The target was a bacterial cupin type-2 domain-containing protein.

Target sequence: MTNSLIRNLFQLIPSSLPHEVFETLAETSTIKIERIISKGHHSPENFWYDQEQTEWVLLLKGQAHLEFEQGIIELNPGDYLTIAAHQKHRVAWTTPEQETLWLVVFYDEGYQLKAGQI

Starting binder sequence: GKTLDQRVEEVAEEMENAKSTTDAQRAYAIILHYLEDYVKENADKMSDKDFERIEKMFKKHGEAFEKKEAKLKQ

Co-folded model of the target and the binder:
């Protein structure tokens, strides 16, 4: 019997991935935590995400390239970054050799972005 | 299995039901991917009528996405 209180981000990966999988892990009105699973998937030509929330992104497994207007960033396991609200970005590449597992946190920018001054 | 139309319509329903701009954008990206891949894989076999049909699908879902995104960003 598995412990139903414990979930593992490296487990329960679908055997078929015709497109990226976006799985909500936890959510409130202001925060959303997701696992993303990619394997060779990338954004369509000339497609850019432009979103309302700040996105904190951690790559747990695999390899990916994120493209911003200024250039491409390579991500390896353990790498993380913060994508500001409305900062255009796209997935330029994910390795086809294995699953790429992402952990992302979307959150609202408010007065708390200035809380580091307090 | 599924035809192009079936695959696209399933994701279009997800797009219409999206509760965030990110979810709508993700669904729209999948639709674009299906349409672009179909053209890339089948261009040498497609008639003018086939291309016209695919162009209409691009327009339909692009317009639906723009309307949905605008509504969510209000």
């Amino acid at each position: 019997m598995t412990n139903s209180l414990i979930r593992n981000l490296f487990q329960l990966i679908p055997s078929s991935l015709p497109h990226e999988v976006f799985e909500t892990l936890a959510e409130t009105s202001t925060i959303k935590i997701e696992r993303i699973i990619s394997k060779g998937h990338h954004s369509p030509e000339n497609f850019w995400y432009d979103q309302e929330q700040t996105e904190w992104v951690l790559l747990l497994k695999g390899q990916a390239h994120l493209e911003f207007e200024q250039g491409i960033i390579e991500l390896n396991p353990g790498d993380y970054l913060t994508i500001a609200a409305h900062q255009k970005h796209r997935v330029a590449w994910t390795t086809p050799e294995q699953e790429t597992l992402w952990l992302v946190v979307f959150y609202d920018e408010g007065y708390q972005l200035k809380a580091g001054q307090i | 299995g599924k035809t192009l139309d079936q695959r696209v319509e399933e994701v279009a329903e997800e797009m219409e039901n999206a509760k965030s701009t990110t979810d709508a954008q993700r669904a729209y990206a999948i639709i674009l991917h299906y349409l672009e891949d179909y053209v890339k894989e089948n261009a040498d076999k497609m008639s003018d009528k086939d291309f016209e049909r695919i162009e209409k699908m691009f327009k339909k879902h692009g317009e639906a996405f723009e309307k949905k995104e605008a509504k969510l960003k209000q």

All structures and outcomes were computed, by predicting and comparing interfaces, and none was measured.

The first step made two edits to the starting binder, T21Y and A29F, both in helix 2. Thr21 had only grazed the target's Gln51 and Glu52, while Ala29 sat against its Pro44 and Phe47. Together the edits yielded a far looser predicted binder. No reliable bound arrangement emerged, so there were no new contacts to inspect. A phenyl ring may have been too large for the space alanine occupied, though the tyrosine could also have contributed. The starting binder remained the working design.

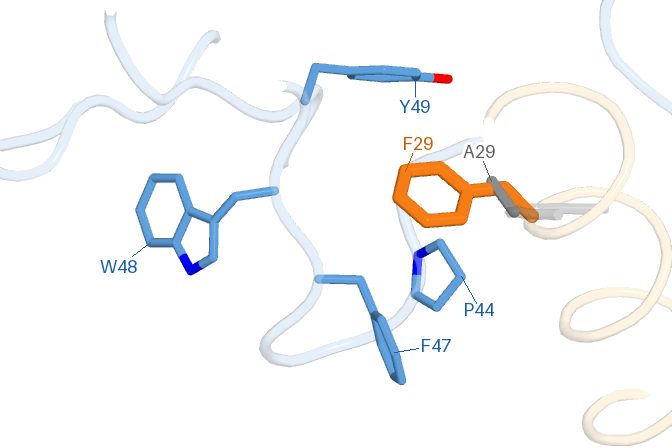
The A29F edit, with the old side chain in gray, the new one in orange, and target Pro44, Phe47, Trp48 and Tyr49 in blue. Throughout, dashed lines are the polar contacts of just the one model drawn; the text follows the consensus of the predictions, so the two can differ.

The next edit, E69M, replaced a glutamate in binder helix 3 that lay just within reach of target Asp50. With it introduced, predicted affinity rose, and E69M entered the working design. Met69 made no consistent contact with the target, although binder Thr22 now rested against target Gln51. The gain may have come from removing a negative charge near an acidic target loop.

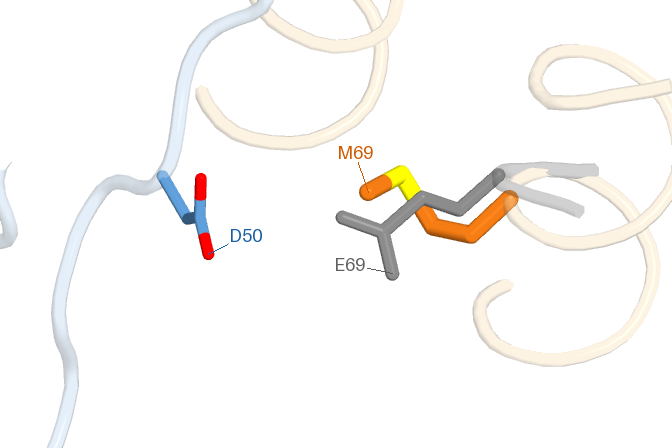
The E69M edit, shown with target Asp50.

A29I enlarged the binder alanine that faced target Pro44 and Phe47. For this variant, the modelled interface bound far worse, and the edit was dropped. Ile29 kept both partners and added target Tyr49, and binder Gln25 and Phe65 also gained contacts. However, binder Thr21 and Thr22 came away from target Glu52 and Gln51. The branched side chain probably shifted the helix out of a close fit, a cost that the extra contacts did not repay.

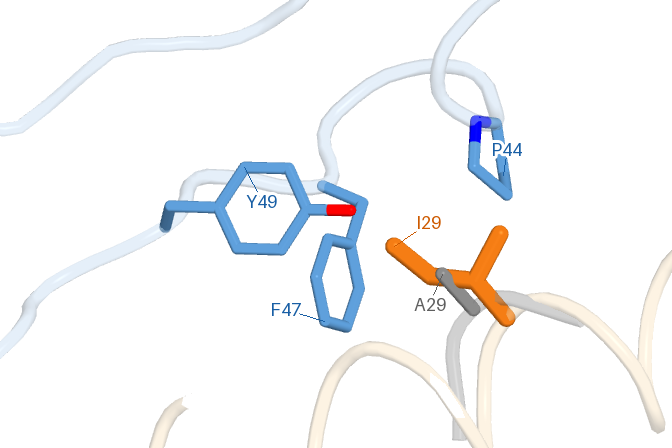
The A29I edit beside target Pro44, Phe47 and Tyr49.

Q25S and L32A shortened two side chains on binder helix 2. Gln25 had lain against target Tyr49 and hydrogen-bonded to the backbone of target Asp50, while Leu32 touched target Pro44. The variant showed much poorer predicted binding and was set aside. Ser25 met the target's Phe47 and Tyr49 but lacked the hydrogen bond, and Ala32 still reached its Pro44. Serine was probably too short to bridge to the backbone, though its effect could not be separated from that of trimming the leucine.

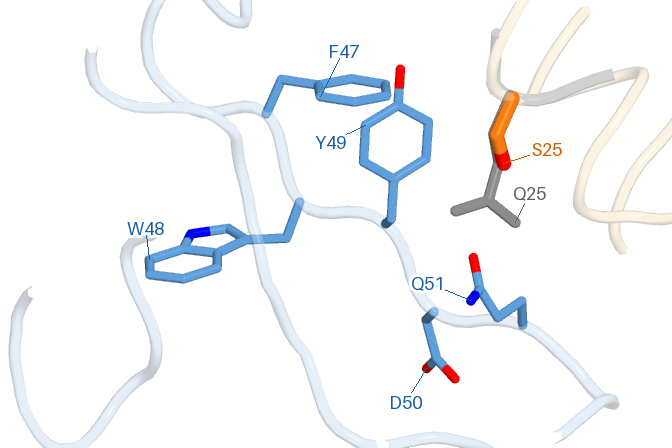
The Q25S edit with the target stretch from Phe47 to Gln51.

A29Y and L32M changed two binder residues that shared target Pro44, with Ala29 also touching target Phe47. Applied to the working design, they gave a binder predicted to be far looser, and neither was kept. The binder could not be placed on the target with confidence. All three variants with a larger residue at position 29 had now fared badly, which suggested a tight limit on space there.

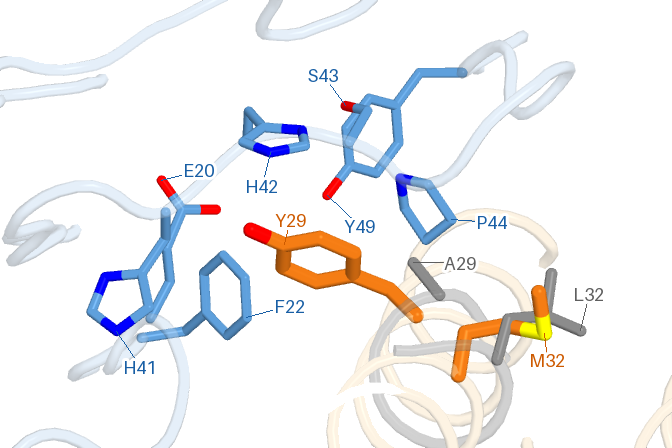
The A29Y and L32M edits among target residues including His42, Ser43, Pro44 and Tyr49.

The following step combined R26I and I30T in helix 2. Binder Arg26 had lain against the target's Phe22, Tyr49 and Phe106 and formed a salt bridge with its Glu34, close to the like charge of its Lys32. Binder Ile30 touched target His19. With these edits, computed affinity fell sharply, and the working design stood. No dependable complex was predicted. Arginine can lay a long chain across aromatic rings while pairing its tip with a carboxylate, and isoleucine probably could not replace that combination. Threonine also offered less nonpolar surface at position 30.

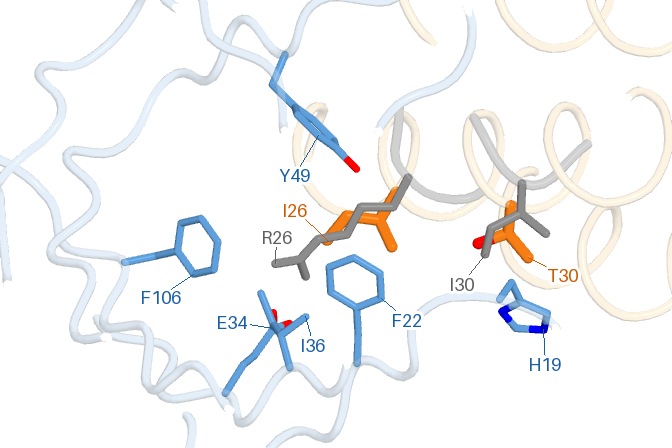
The R26I and I30T edits with target His19, Phe22, Glu34, Ile36, Tyr49 and Phe106.

D23S and R26A replaced two charged residues of binder helix 2, Asp23 having paired with target Lys32 and Arg26 with target Glu34. The variant was predicted to bind far worse and was discarded. Its position on the target was too uncertain for contacts to be read. Removing both salt bridges, along with the arginine's cover of the aromatic rings, was a likely cause, but the share of each edit was unknown.

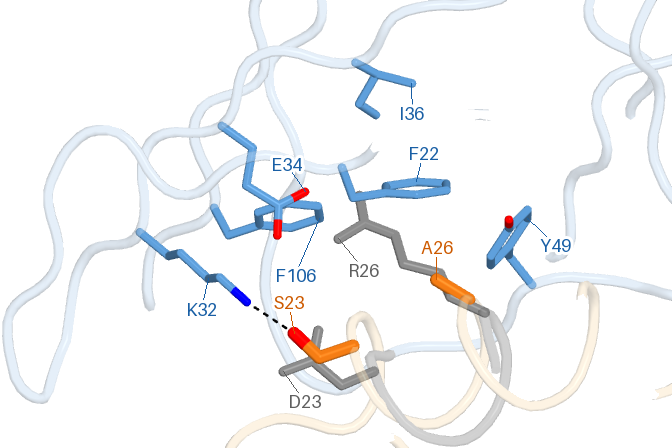
The R26A and D23S edits near target Phe22, Lys32, Glu34, Tyr49 and Phe106.

Y28S and L32I altered binder Tyr28, which leaned on target Phe47, and binder Leu32, one helical turn along and next to target Pro44. This variant showed essentially unchanged predicted binding and was not adopted. Ser28 still touched Phe47, and Ile32 reached both target residues. Binder Gln25 gained contact with target Phe47 and a hydrogen bond to the backbone of target Trp48, while binder Thr22 left target Gln51. The ring at position 28 appeared dispensable, unless the gains masked its loss.

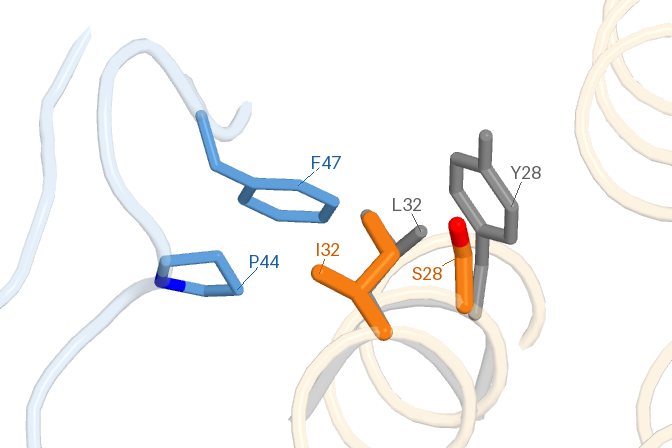
The L32I and Y28S edits facing target Pro44 and Phe47.

Y28Q and L32K put polar side chains at the same two binder positions, opposite target Phe47 and Pro44. They yielded a binder predicted to be about equivalent to the working design, which was retained. Both contacts survived, and the new lysine added a hydrogen bond to the backbone of target Glu45. These positions seemed tolerant, perhaps because they were partly exposed to water, where an added hydrogen bond earns little.

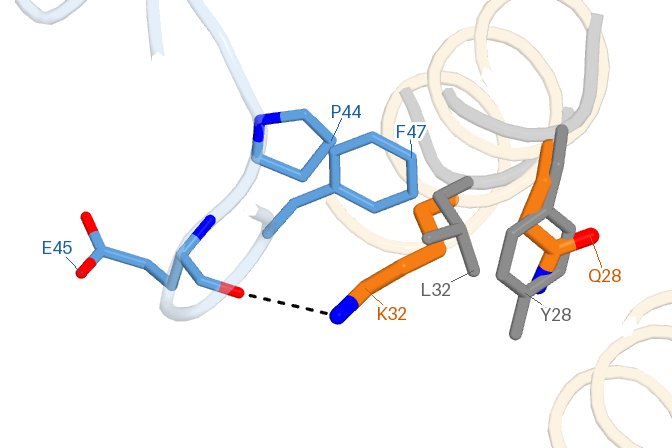
The L32K and Y28Q edits with target Pro44, Glu45 and Phe47.

The next step paired D5E with T22M. Binder Asp5, in helix 1, had no lasting contact with the target, and binder Thr22, in helix 2, touched target Gln51 and Phe106. With both introduced, modelled affinity rose, and they were carried forward. Glu5 stayed clear of the target, whereas Met22 kept the threonine's partners and added target Tyr49. Elsewhere, binder Leu32 met target Phe47, binder Lys73 met target Glu52, and binder Glu36 hydrogen-bonded to the backbone of target Glu45, although binder Arg26 drew away from target Tyr49 and Phe106. A flexible, nonpolar methionine settling against two aromatic rings was a plausible explanation, but neither edit was tried alone.

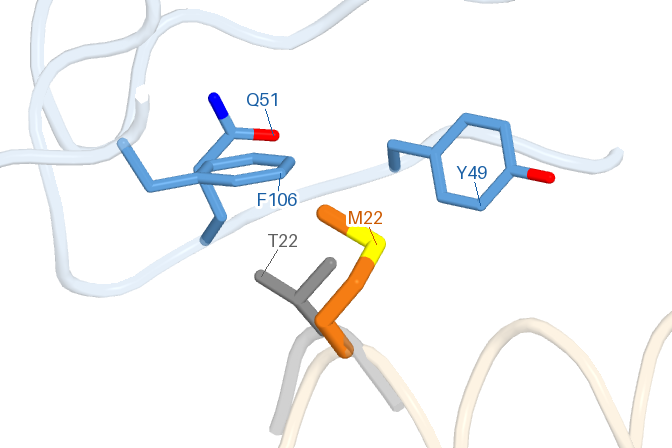
The T22M edit alongside target Tyr49, Gln51 and Phe106.

H33S and Y34F lay farther along binder helix 2. His33 had contacted target His42 and Pro44 and hydrogen-bonded to the His42 backbone, while Tyr34 both touched and hydrogen-bonded to target His19. For this variant, the predicted interface bound better, and both edits joined the working design. Ser33 only brushed the histidine's former partners, and Phe34 lay against target Pro18 as well as His19. Binder Thr21 traded its packing against target Glu52 for a hydrogen bond, and binder Arg26 regained target Phe106, while the recent gains at binder Leu32 and Lys73 lapsed. Less crowding at position 33, a better nonpolar fit at position 34, or both may have outweighed the two hydrogen bonds given up.

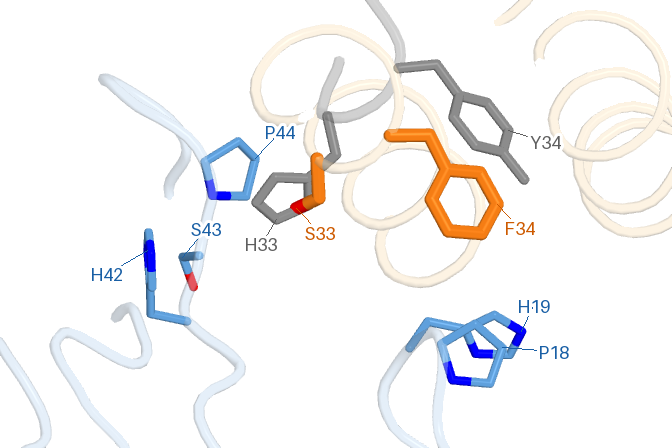
The H33S and Y34F edits with target Pro18, His19, His42, Ser43 and Pro44.

R26M and I30Q replaced the binder arginine that spanned target Phe22, Tyr49, Phe106 and Glu34, and the isoleucine beside target His19. The variant showed far poorer computed binding and was not kept. Met26 held on to the two phenylalanines but lost the tyrosine and the salt bridge. Gln30 still touched target His19, and binder Thr21 lost its hydrogen bond. The missing charge pair probably mattered, and a polar amide may have been a poor substitute for isoleucine.

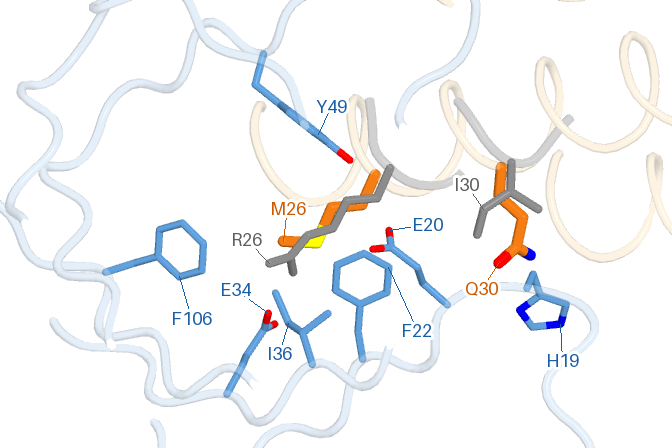
The R26M and I30Q edits amid target His19, Phe22, Glu34, Tyr49 and Phe106.

D23Y and E36M exchanged two acidic residues of binder helix 2. Asp23 had formed a salt bridge with target Lys32, near target Glu34. Glu36 had touched target Pro44 and bonded to the backbone of target Glu45, close to that residue's negative charge. The edits yielded a much looser predicted binder and were dropped. Tyr23 hydrogen-bonded to target Lys32 and Glu34, Met36 kept only target Pro44, and binder Met22 lost target Tyr49 and Gln51. Relieving the like-charge pairs apparently did not make up for the lost salt bridge, backbone bond and packing.

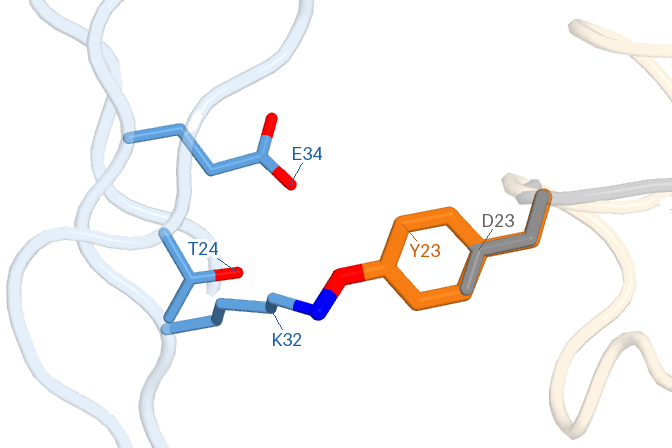
The D23Y edit next to target Thr24, Lys32 and Glu34.

Q25R and F34P came next. Binder Gln25 had engaged target Tyr49 and the Asp50 backbone, and binder Phe34 covered target Pro18 and His19. With the pair introduced, expected affinity fell steeply, leaving the working design as it was. Arg25 lay against target Phe47 and Tyr49 without the backbone hydrogen bond, and Pro34 had no stable target contact. Proline also lacks the amide hydrogen that a helix uses, so it may have distorted helix 2 as well as removing an aromatic contact. Either edit could have driven the loss.

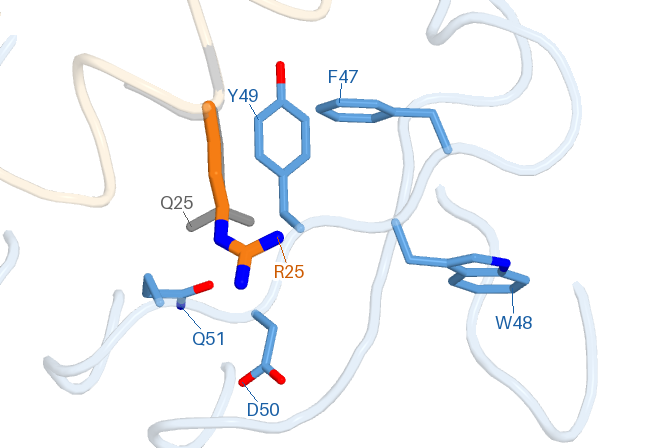
The Q25R edit with target Phe47, Trp48, Tyr49, Asp50 and Gln51.

S33F changed the binder serine that lightly touched target His42 and Pro44. The modelled interface bound worse, and serine was retained. Phe33 made fuller contact, against target His41 and His42, so the contacts alone did not explain the decline. A preference for a small residue here would fit both this result and the earlier step that removed histidine.

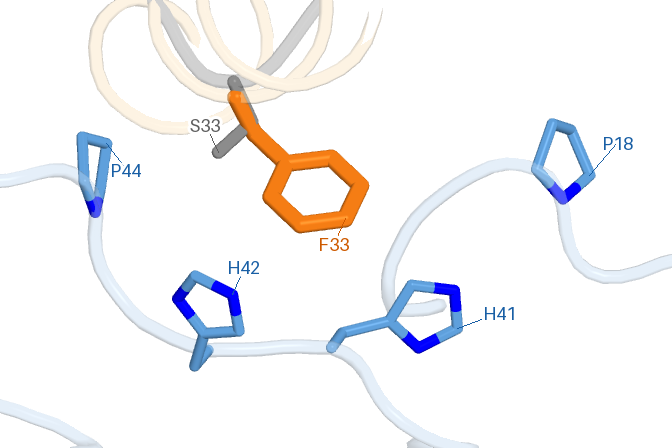
The S33F edit among target Pro18, His41, His42 and Pro44.

R26M was then made alone, again replacing the binder arginine that paired with target Glu34 and lay across three aromatic rings. The variant showed poorer predicted binding and was not adopted. As before, Met26 kept target Phe22 and Phe106 but lost target Tyr49 and the salt bridge. New packing by binder Thr21 on target Glu52 and binder Ile30 on target Phe22 did not compensate. Arginine's charge and reach therefore seemed to matter. The decline was smaller than with I30Q included, implying that the glutamine had carried a cost of its own.

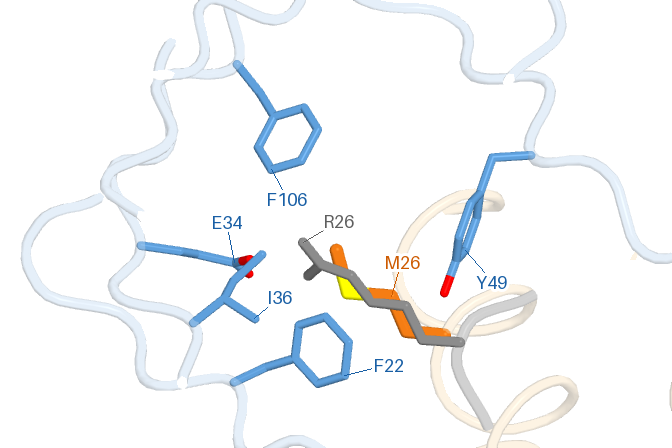
The R26M edit with target Phe22, Glu34, Ile36, Tyr49 and Phe106.

Q25K and R26W changed adjacent binder residues that both touched target Tyr49, one bonded to the target's Asp50 backbone and the other to its Glu34. Applied together, they yielded a far looser predicted binder and were rejected. No trustworthy placement on the target was found. Tryptophan could not form the salt bridge and may have been too bulky, while lysine may not have reproduced the glutamine's hydrogen bond.

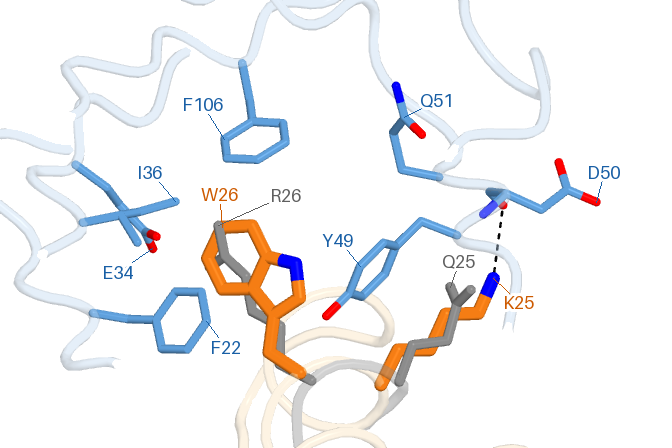
The R26W and Q25K edits with target residues including Phe22, Glu34, Tyr49, Asp50 and Phe106.

The best design overall carried D5E, T22M, H33S, Y34F and E69M. It was predicted to bind far better than the starting binder, and its interface was modelled with confidence.

Final binder sequence: GKTLEQRVEEVAEEMENAKSTMDAQRAYAIILSFLEDYVKENADKMSDKDFERIEKMFKKHGEAFEKKMAKLKQ

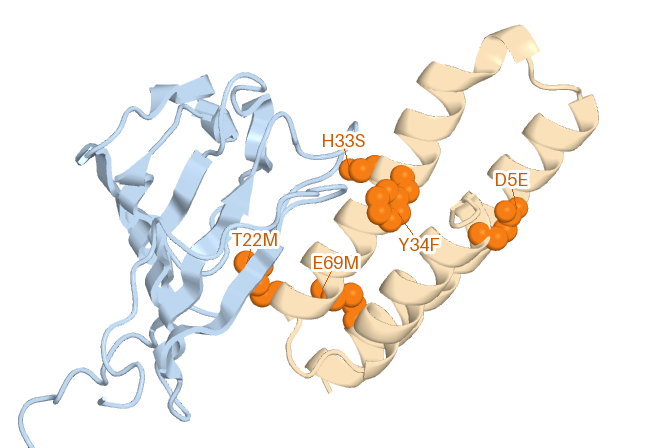
The whole final complex, with the target in pale blue, the binder in pale orange, and side chains that differ from the start as orange spheres.

The predictions favored an interface carried by binder helix 2, with long side chains covering the target's Phe22, Tyr49 and Phe106. Binder Arg26 was the best supported of these, combining that packing with a salt bridge to target Glu34, and every variant that replaced it lost ground. Paired edits gave less direct support for methionine at binder position 22, aspartate at 23 opposite target Lys32, and glutamine at 25 and glutamate at 36 for hydrogen bonds to the target backbone. They also pointed to nonpolar residues at 30 and 34, isoleucine against target His19 and phenylalanine against both His19 and Pro18.

Along the target loop from His42 to Phe47, the predictions favored small binder residues, alanine at 29 and serine at 33, while positions 28 and 32 accepted some variety. At binder position 69, near target Asp50, they preferred neutral methionine to glutamate. The changes to avoid were added bulk at 29 or 33, loss of Arg26, and probably removal of the other polar anchors or a proline within helix 2. Extra contacts alone were a poor guide to predicted affinity.